Designing a minibinder against a Nitrospirota nucleotidyl transferase domain protein

The target is a polymerase nucleotidyl transferase domain-containing protein from unclassified Nitrospirota.

Target sequence: MQTILYYKKNSLKYLSKIEKYAIKQFVKLIKTALGENLIDIEIFGSKVRGDFTQESDIDILIIVKDRTLDVMDKVGDIASELIFKYNLPLSPVVFSEYEYKINTDMLSPFTLNVKAEGVKL

Starting binder: MSREEAVRIAKERNLALARELLALAKGNPEREAVARRIIRKLEKMGDDPDQLDALAKMHQQLLFAIDYVKKHQ

All structures and effects of sequence changes described here are computed predictions, not measurements.

Problem: The starting binder is the first parent, meaning the best design so far. How does it respond to p.Ala33Tyr/p.Arg37Pro/p.Lys57Glu?

Solution: The modelled interaction gets much weaker, with no reliable binding pose, so the parent stays. Binder Arg37 normally hydrogen-bonds to target Asn87, and binder Lys57 forms a salt bridge with target Asp59. Proline may distort helix 2 and glutamate may repel the aspartate, but their effects cannot be separated from each other or from the new tyrosine's.

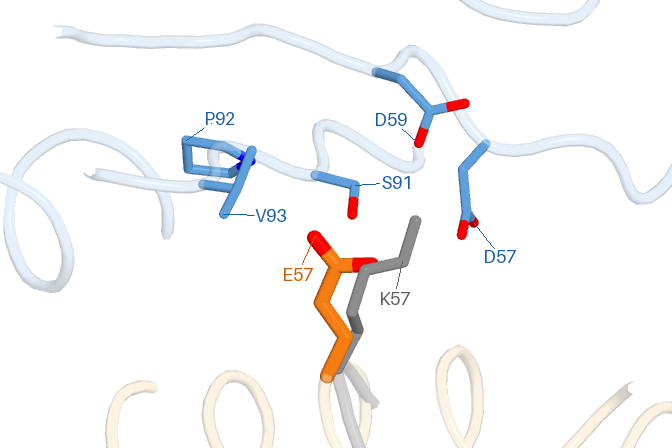
The p.Lys57Glu replacement on the parent's pose, with the old side chain gray, the new one orange, and target Asp57, Asp59 and Ser91 blue. Only one of the repeated predictions is pictured each time, with dashes for its possible hydrogen bonds; some don't hold up in repeat predictions, and the text doesn't count them.

Problem: What does p.Ala33Ser/p.Val34Tyr/p.His72Tyr do?

Solution: This mutant is predicted to impair binding and is dropped. On helix 2, Val34 rests against target Ile83, Phe84 and Asn87, whereas tyrosine loses Asn87. Binder Leu21 also comes away from target Phe84. The larger ring may fit poorly here, and gains elsewhere, including a hydrogen bond from binder Tyr72 to target Asp77, do not compensate.

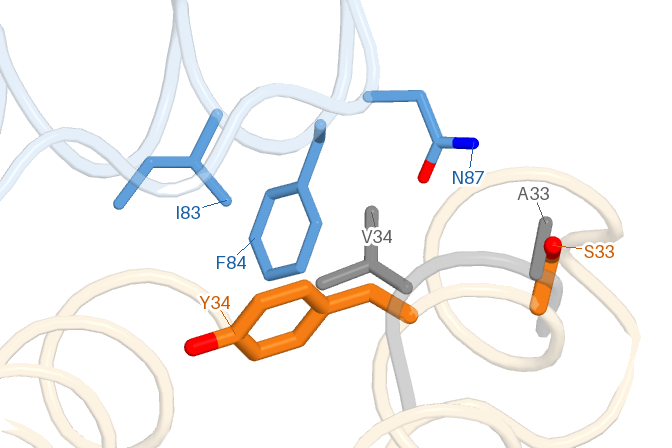
The p.Val34Tyr and p.Ala33Ser replacements beside target Ile83, Phe84 and Asn87.

Problem: How does p.Phe64Trp, on helix 3, fare?

Solution: The modelled interaction gets stronger, and this mutant becomes the parent. Phenylalanine lies against only target Gly76, while tryptophan also reaches Met72, Val75 and Pro92, and its backbone hydrogen-bonds to target Ser80. Binder Gln61 also settles against target Ser91. Glycine has no side chain, so it probably leaves room for the broader ring to meet the surrounding hydrophobic residues.

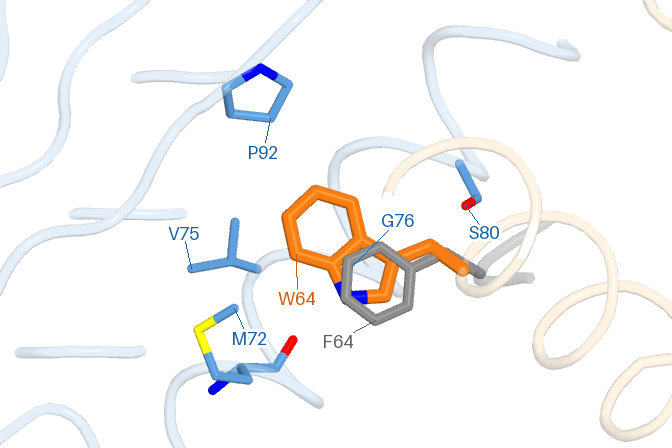
The p.Phe64Trp replacement among target Met72, Val75, Gly76, Ser80 and Pro92.

Problem: What happens one helical turn away, with p.Gln61Arg?

Solution: Predicted binding is essentially unchanged, and the parent stays. Arginine keeps glutamine's hydrogen bond to target Ser91, adds a salt bridge to Asp57 and touches Ile83. However, binder Arg37 leaves target Pro89, and binder Lys44 loses its salt bridge to target Glu55, so gains and losses may cancel.

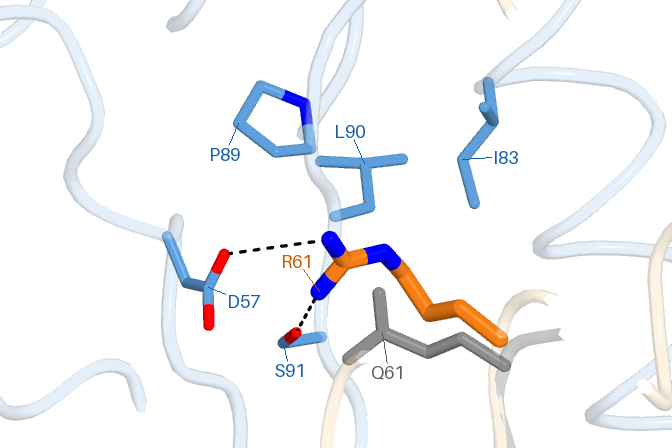
The p.Gln61Arg replacement near target Asp57, Ile83 and Ser91.

Problem: What is the effect of p.Tyr68Asn, further along helix 3?

Solution: It is predicted to impair binding severely and is discarded. The parent's tyrosine spans target Asp77, Ser80, Glu81 and Phe84, and without it the binder cannot be placed with confidence. Asparagine is presumably too small and polar to cover that stretch of target helix.

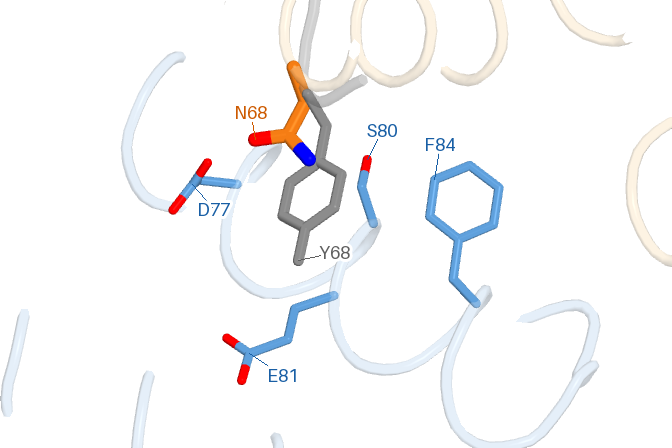
The p.Tyr68Asn replacement on the parent's pose, with target Asp77, Ser80, Glu81 and Phe84.

Problem: How does p.Arg37Lys/p.Lys44Ala/p.Lys57Arg compare with the parent?

Solution: The modelled interaction holds about level, and the mutant is not adopted. Binder Lys37 still hydrogen-bonds to target Asn87, now at its backbone. Alanine gives up the salt bridge to target Glu55, and binder Arg57 only grazes target Asp59. Those charge pairs appear dispensable here, though a new hydrogen bond from binder Ala65's backbone to target Ser80 may offset their loss.

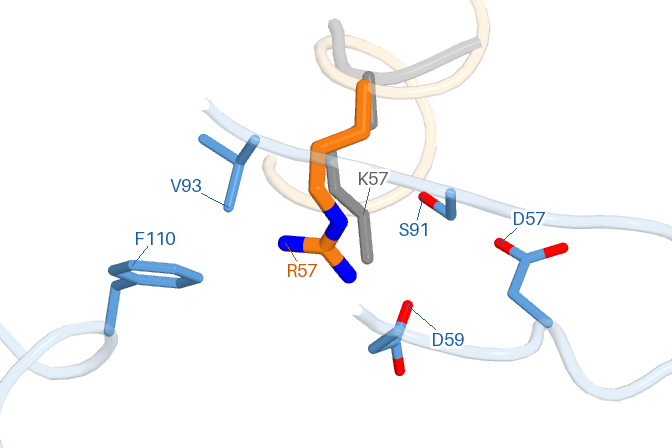
The p.Lys57Arg replacement near target Asp59, Ser91 and Phe110.

Problem: What follows from p.Glu30Asp/p.Arg37Val/p.Lys71Arg?

Solution: The modelled interaction gets weaker, so the parent stands. Binder position 30 still skims target Phe84, and position 71 still pairs with target Asp77. The visible difference is at 37, where valine loses the hydrogen bond to target Asn87 and the contact with Pro89. That is the likeliest cause, although valine is not tested alone.

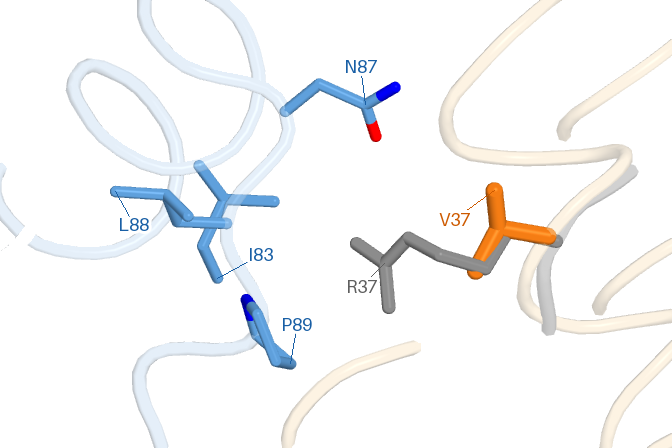
The p.Arg37Val replacement beside target Asn87 and Pro89.

Problem: What does p.Arg31His do on helix 2?

Solution: It makes little difference to predicted binding and is not carried forward. Both side chains lean on target Phe84, suggesting that this contact does not need arginine's length or full positive charge.

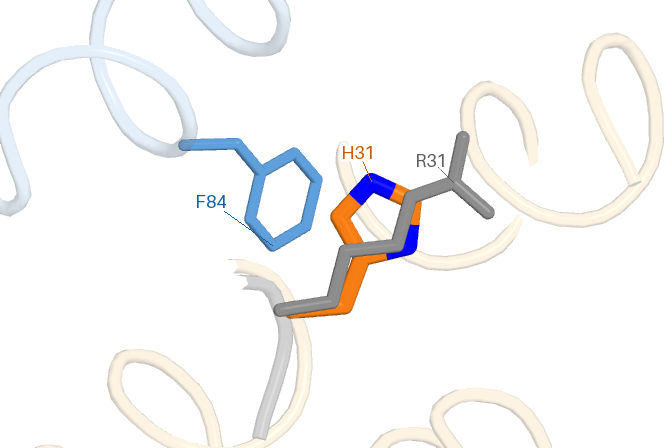
The p.Arg31His replacement next to target Phe84.

Problem: How does the parent respond to p.Leu21Val/p.Arg37Val/p.Lys71Leu?

Solution: The combination is predicted to impair binding greatly, yields no dependable pose and is set aside. It removes the binder groups that hydrogen-bond to target Asn87 and pair with Asp77, and shortens a helix 1 side chain near target Phe84. Losing polar anchors on separate helices may be too much at once.

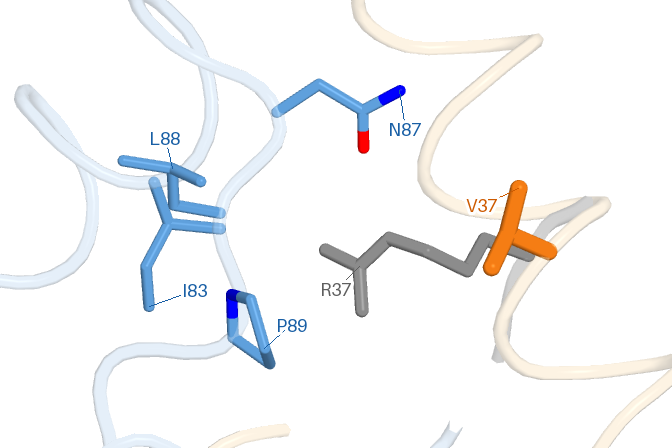
The p.Arg37Val replacement on the parent's pose, near target Ile83, Asn87 and Pro89.

Problem: What comes of p.Arg37Thr/p.Gln61Arg/p.His72Arg?

Solution: This mutant is predicted to improve binding and becomes the parent, retaining Trp64. Binder Thr37 preserves the hydrogen bond to target Asn87. Binder Arg61 forms a salt bridge with target Asp57, hydrogen-bonds to Ser91 and lies along Ile83 and Pro89. Binder Lys41 loses its own bridge to target Asp57, and Arg72, like histidine, only brushes target Asp77.

Since p.Gln61Arg alone changes little, context seems to matter. Perhaps the shorter threonine leaves room for Arg61 beside target Pro89, though Arg72 could also contribute.

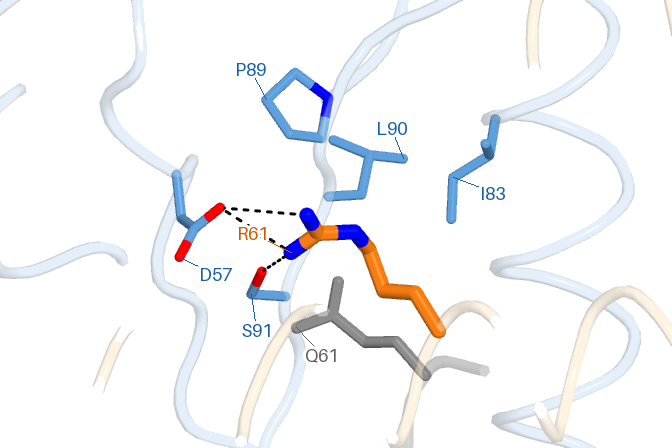
The p.Gln61Arg replacement among target Asp57, Ile83, Pro89 and Ser91.

Problem: How does p.Lys71Arg, near the end of helix 3, fare?

Solution: The modelled interaction is about as strong as before, and the parent keeps its lysine. Either residue forms a salt bridge with target Asp77, so charge probably matters more than shape here.

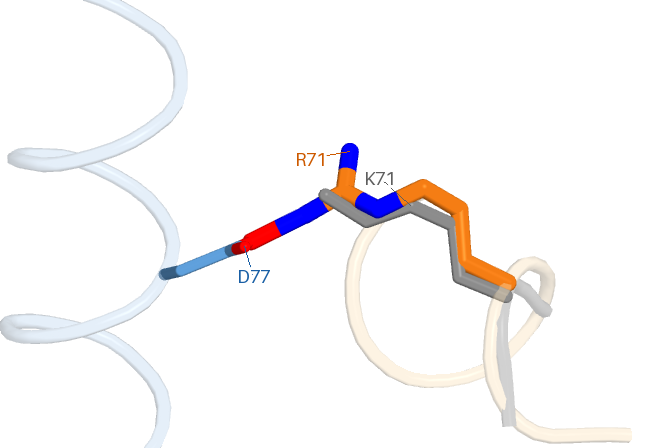
The p.Lys71Arg replacement with target Asp77.

Problem: What happens with p.Lys57Tyr/p.Trp64Asn/p.Arg72Asn?

Solution: The modelled interaction gets far weaker, leaving the pose uncertain and the parent in place. Tyrosine cannot reproduce binder Lys57's salt bridges to target Asp57 and Asp59. Asparagine is unlikely to cover target Val75, Gly76, Ala79 and Pro92 as binder Trp64 does. Both losses are plausible causes, but neither is isolated.

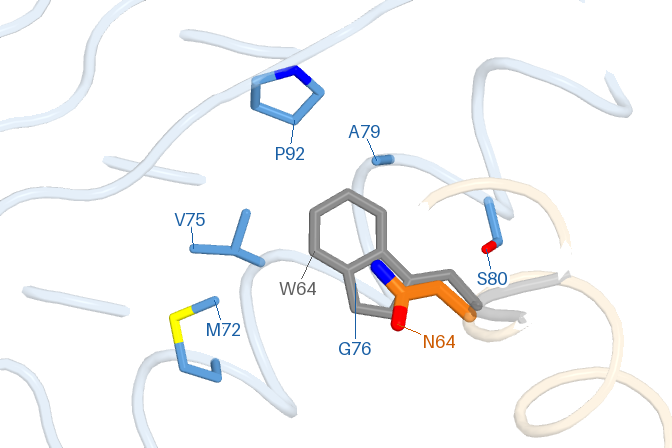
The p.Trp64Asn replacement on the parent's pose, among target Val75, Gly76, Ala79 and Pro92.

Problem: What is the effect of p.Ala33Asn/p.Val34Ile/p.Thr37Ile, all on helix 2?

Solution: Together they are predicted to impair binding, and none is kept. Binder positions 33 and 34 retain their contacts, but Ile37 lacks the hydroxyl to hydrogen-bond with target Asn87. Binder Arg61 also leaves target Pro89, Leu21 leaves target Phe84, and Asp67 approaches the similarly charged target Asp73. As with valine, a nonpolar residue at 37 may be partly responsible.

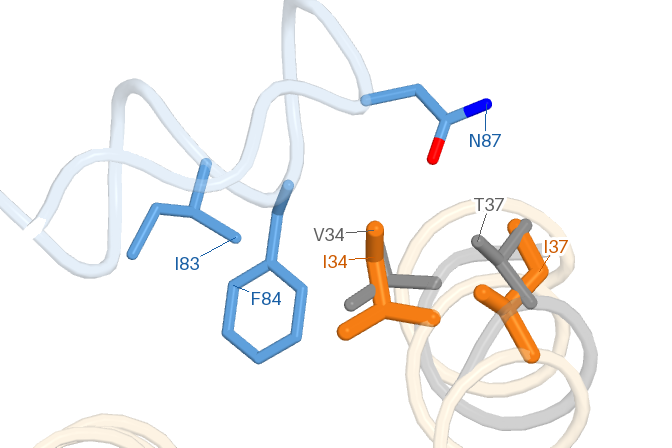
The p.Val34Ile and p.Thr37Ile replacements beside target Ile83, Phe84 and Asn87.

Problem: What does p.Tyr68Asn do in the current parent?

Solution: Once again the modelled interaction gets much weaker, no trustworthy pose emerges, and tyrosine stays. The contacts made by binder Arg61 apparently cannot make up for losing the ring across target Asp77, Ser80, Glu81 and Phe84.

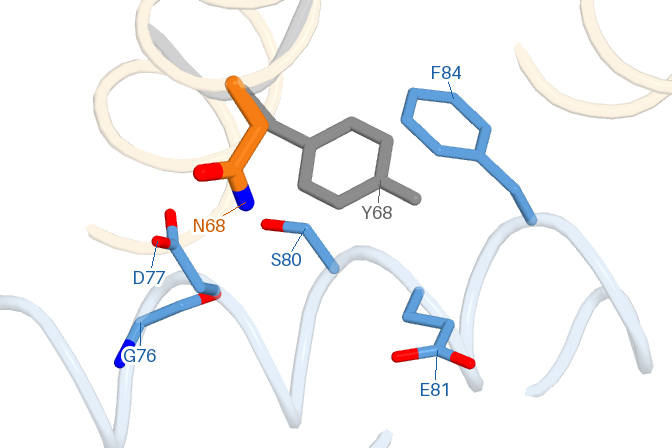
The p.Tyr68Asn replacement on the parent's pose, near target Gly76, Asp77, Ser80, Glu81 and Phe84.

Problem: How does p.Leu21Gln/p.Lys41Arg/p.Arg72Phe compare?

Solution: It is predicted to impair binding sharply and is dropped, with no clear placement on the target. In the parent, Leu21 touches target Phe84, Lys41 lies against target Glu55, and Arg72 hardly meets the target. Polar glutamine might disturb hydrophobic packing, but these modest contacts do not explain so large an effect.

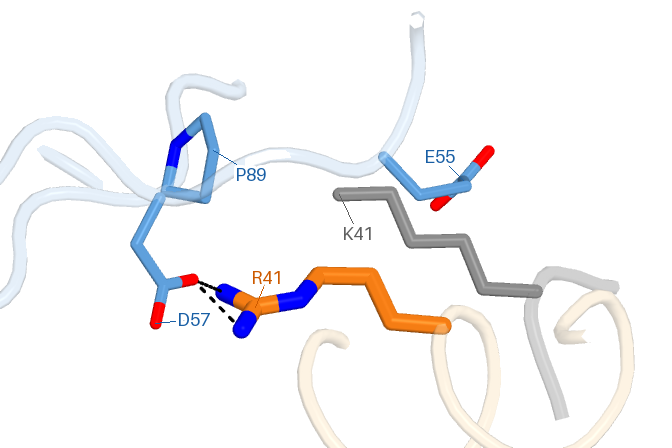
The p.Lys41Arg replacement near target Glu55, Asp57 and Pro89.

Problem: What follows from p.Ala33Lys/p.Lys41Pro/p.Arg61Tyr?

Solution: The modelled interaction gets far weaker and no convincing pose remains, so the parent is retained. Proline may disrupt helix 2, and tyrosine cannot supply binder Arg61's salt bridge to target Asp57. Each replacement's share is unknown.

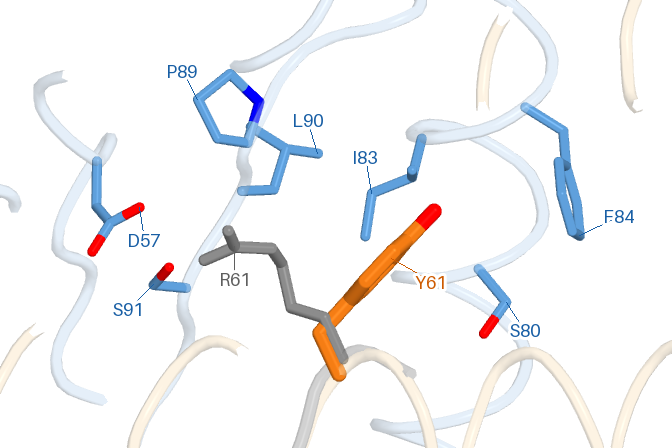
The p.Arg61Tyr replacement on the parent's pose, with target Asp57, Ile83, Pro89 and Ser91.

The best design overall carries p.Arg37Thr/p.Gln61Arg/p.Phe64Trp/p.His72Arg. Its interface is modelled with confidence, and it is predicted to bind much more strongly than the starting binder.

Final binder: MSREEAVRIAKERNLALARELLALAKGNPEREAVARTIIRKLEKMGDDPDQLDALAKMHQRLLWAIDYVKKRQ

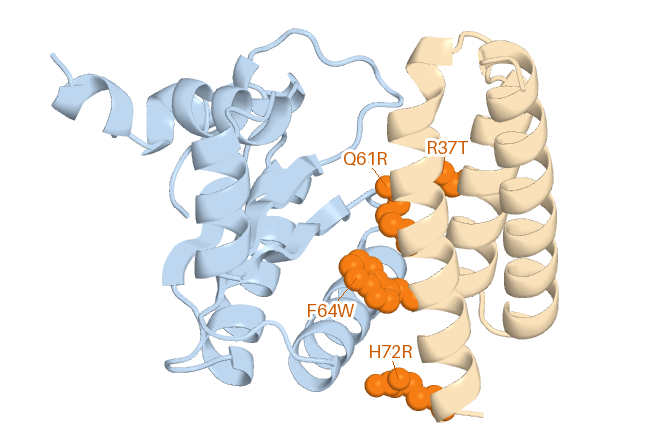
The final complex, with the target pale blue, the binder pale orange and side chains that differ from the start as orange spheres.

Against this target, the predictions favor large aromatic residues on binder helix 3: tryptophan at 64 over target Val75, Gly76, Ala79 and Pro92, and tyrosine at 68 between target Asp77 and Phe84. Binder Leu21, Val34, Ala65 and Val69 give target Phe84 a hydrophobic surround, joined by either arginine or histidine at 31.

Around that core, they favor a side chain at binder position 37 that can hydrogen-bond to target Asn87, with threonine alongside Arg61 and Arg72 the best combination tried. Positive residues at binder positions 57 and 61 complement target Asp57 and Asp59, and lysine or arginine at 71 suits target Asp77, although an extra salt bridge does not guarantee a predicted gain.

The clearest thing to avoid is shrinking binder Tyr68 to asparagine. On the less direct evidence of combined replacements, the predictions also disfavor proline in helix 2, nonpolar residues at 37, added bulk at 34, a small polar residue at 64, and removing the positive charges that face the target's aspartates.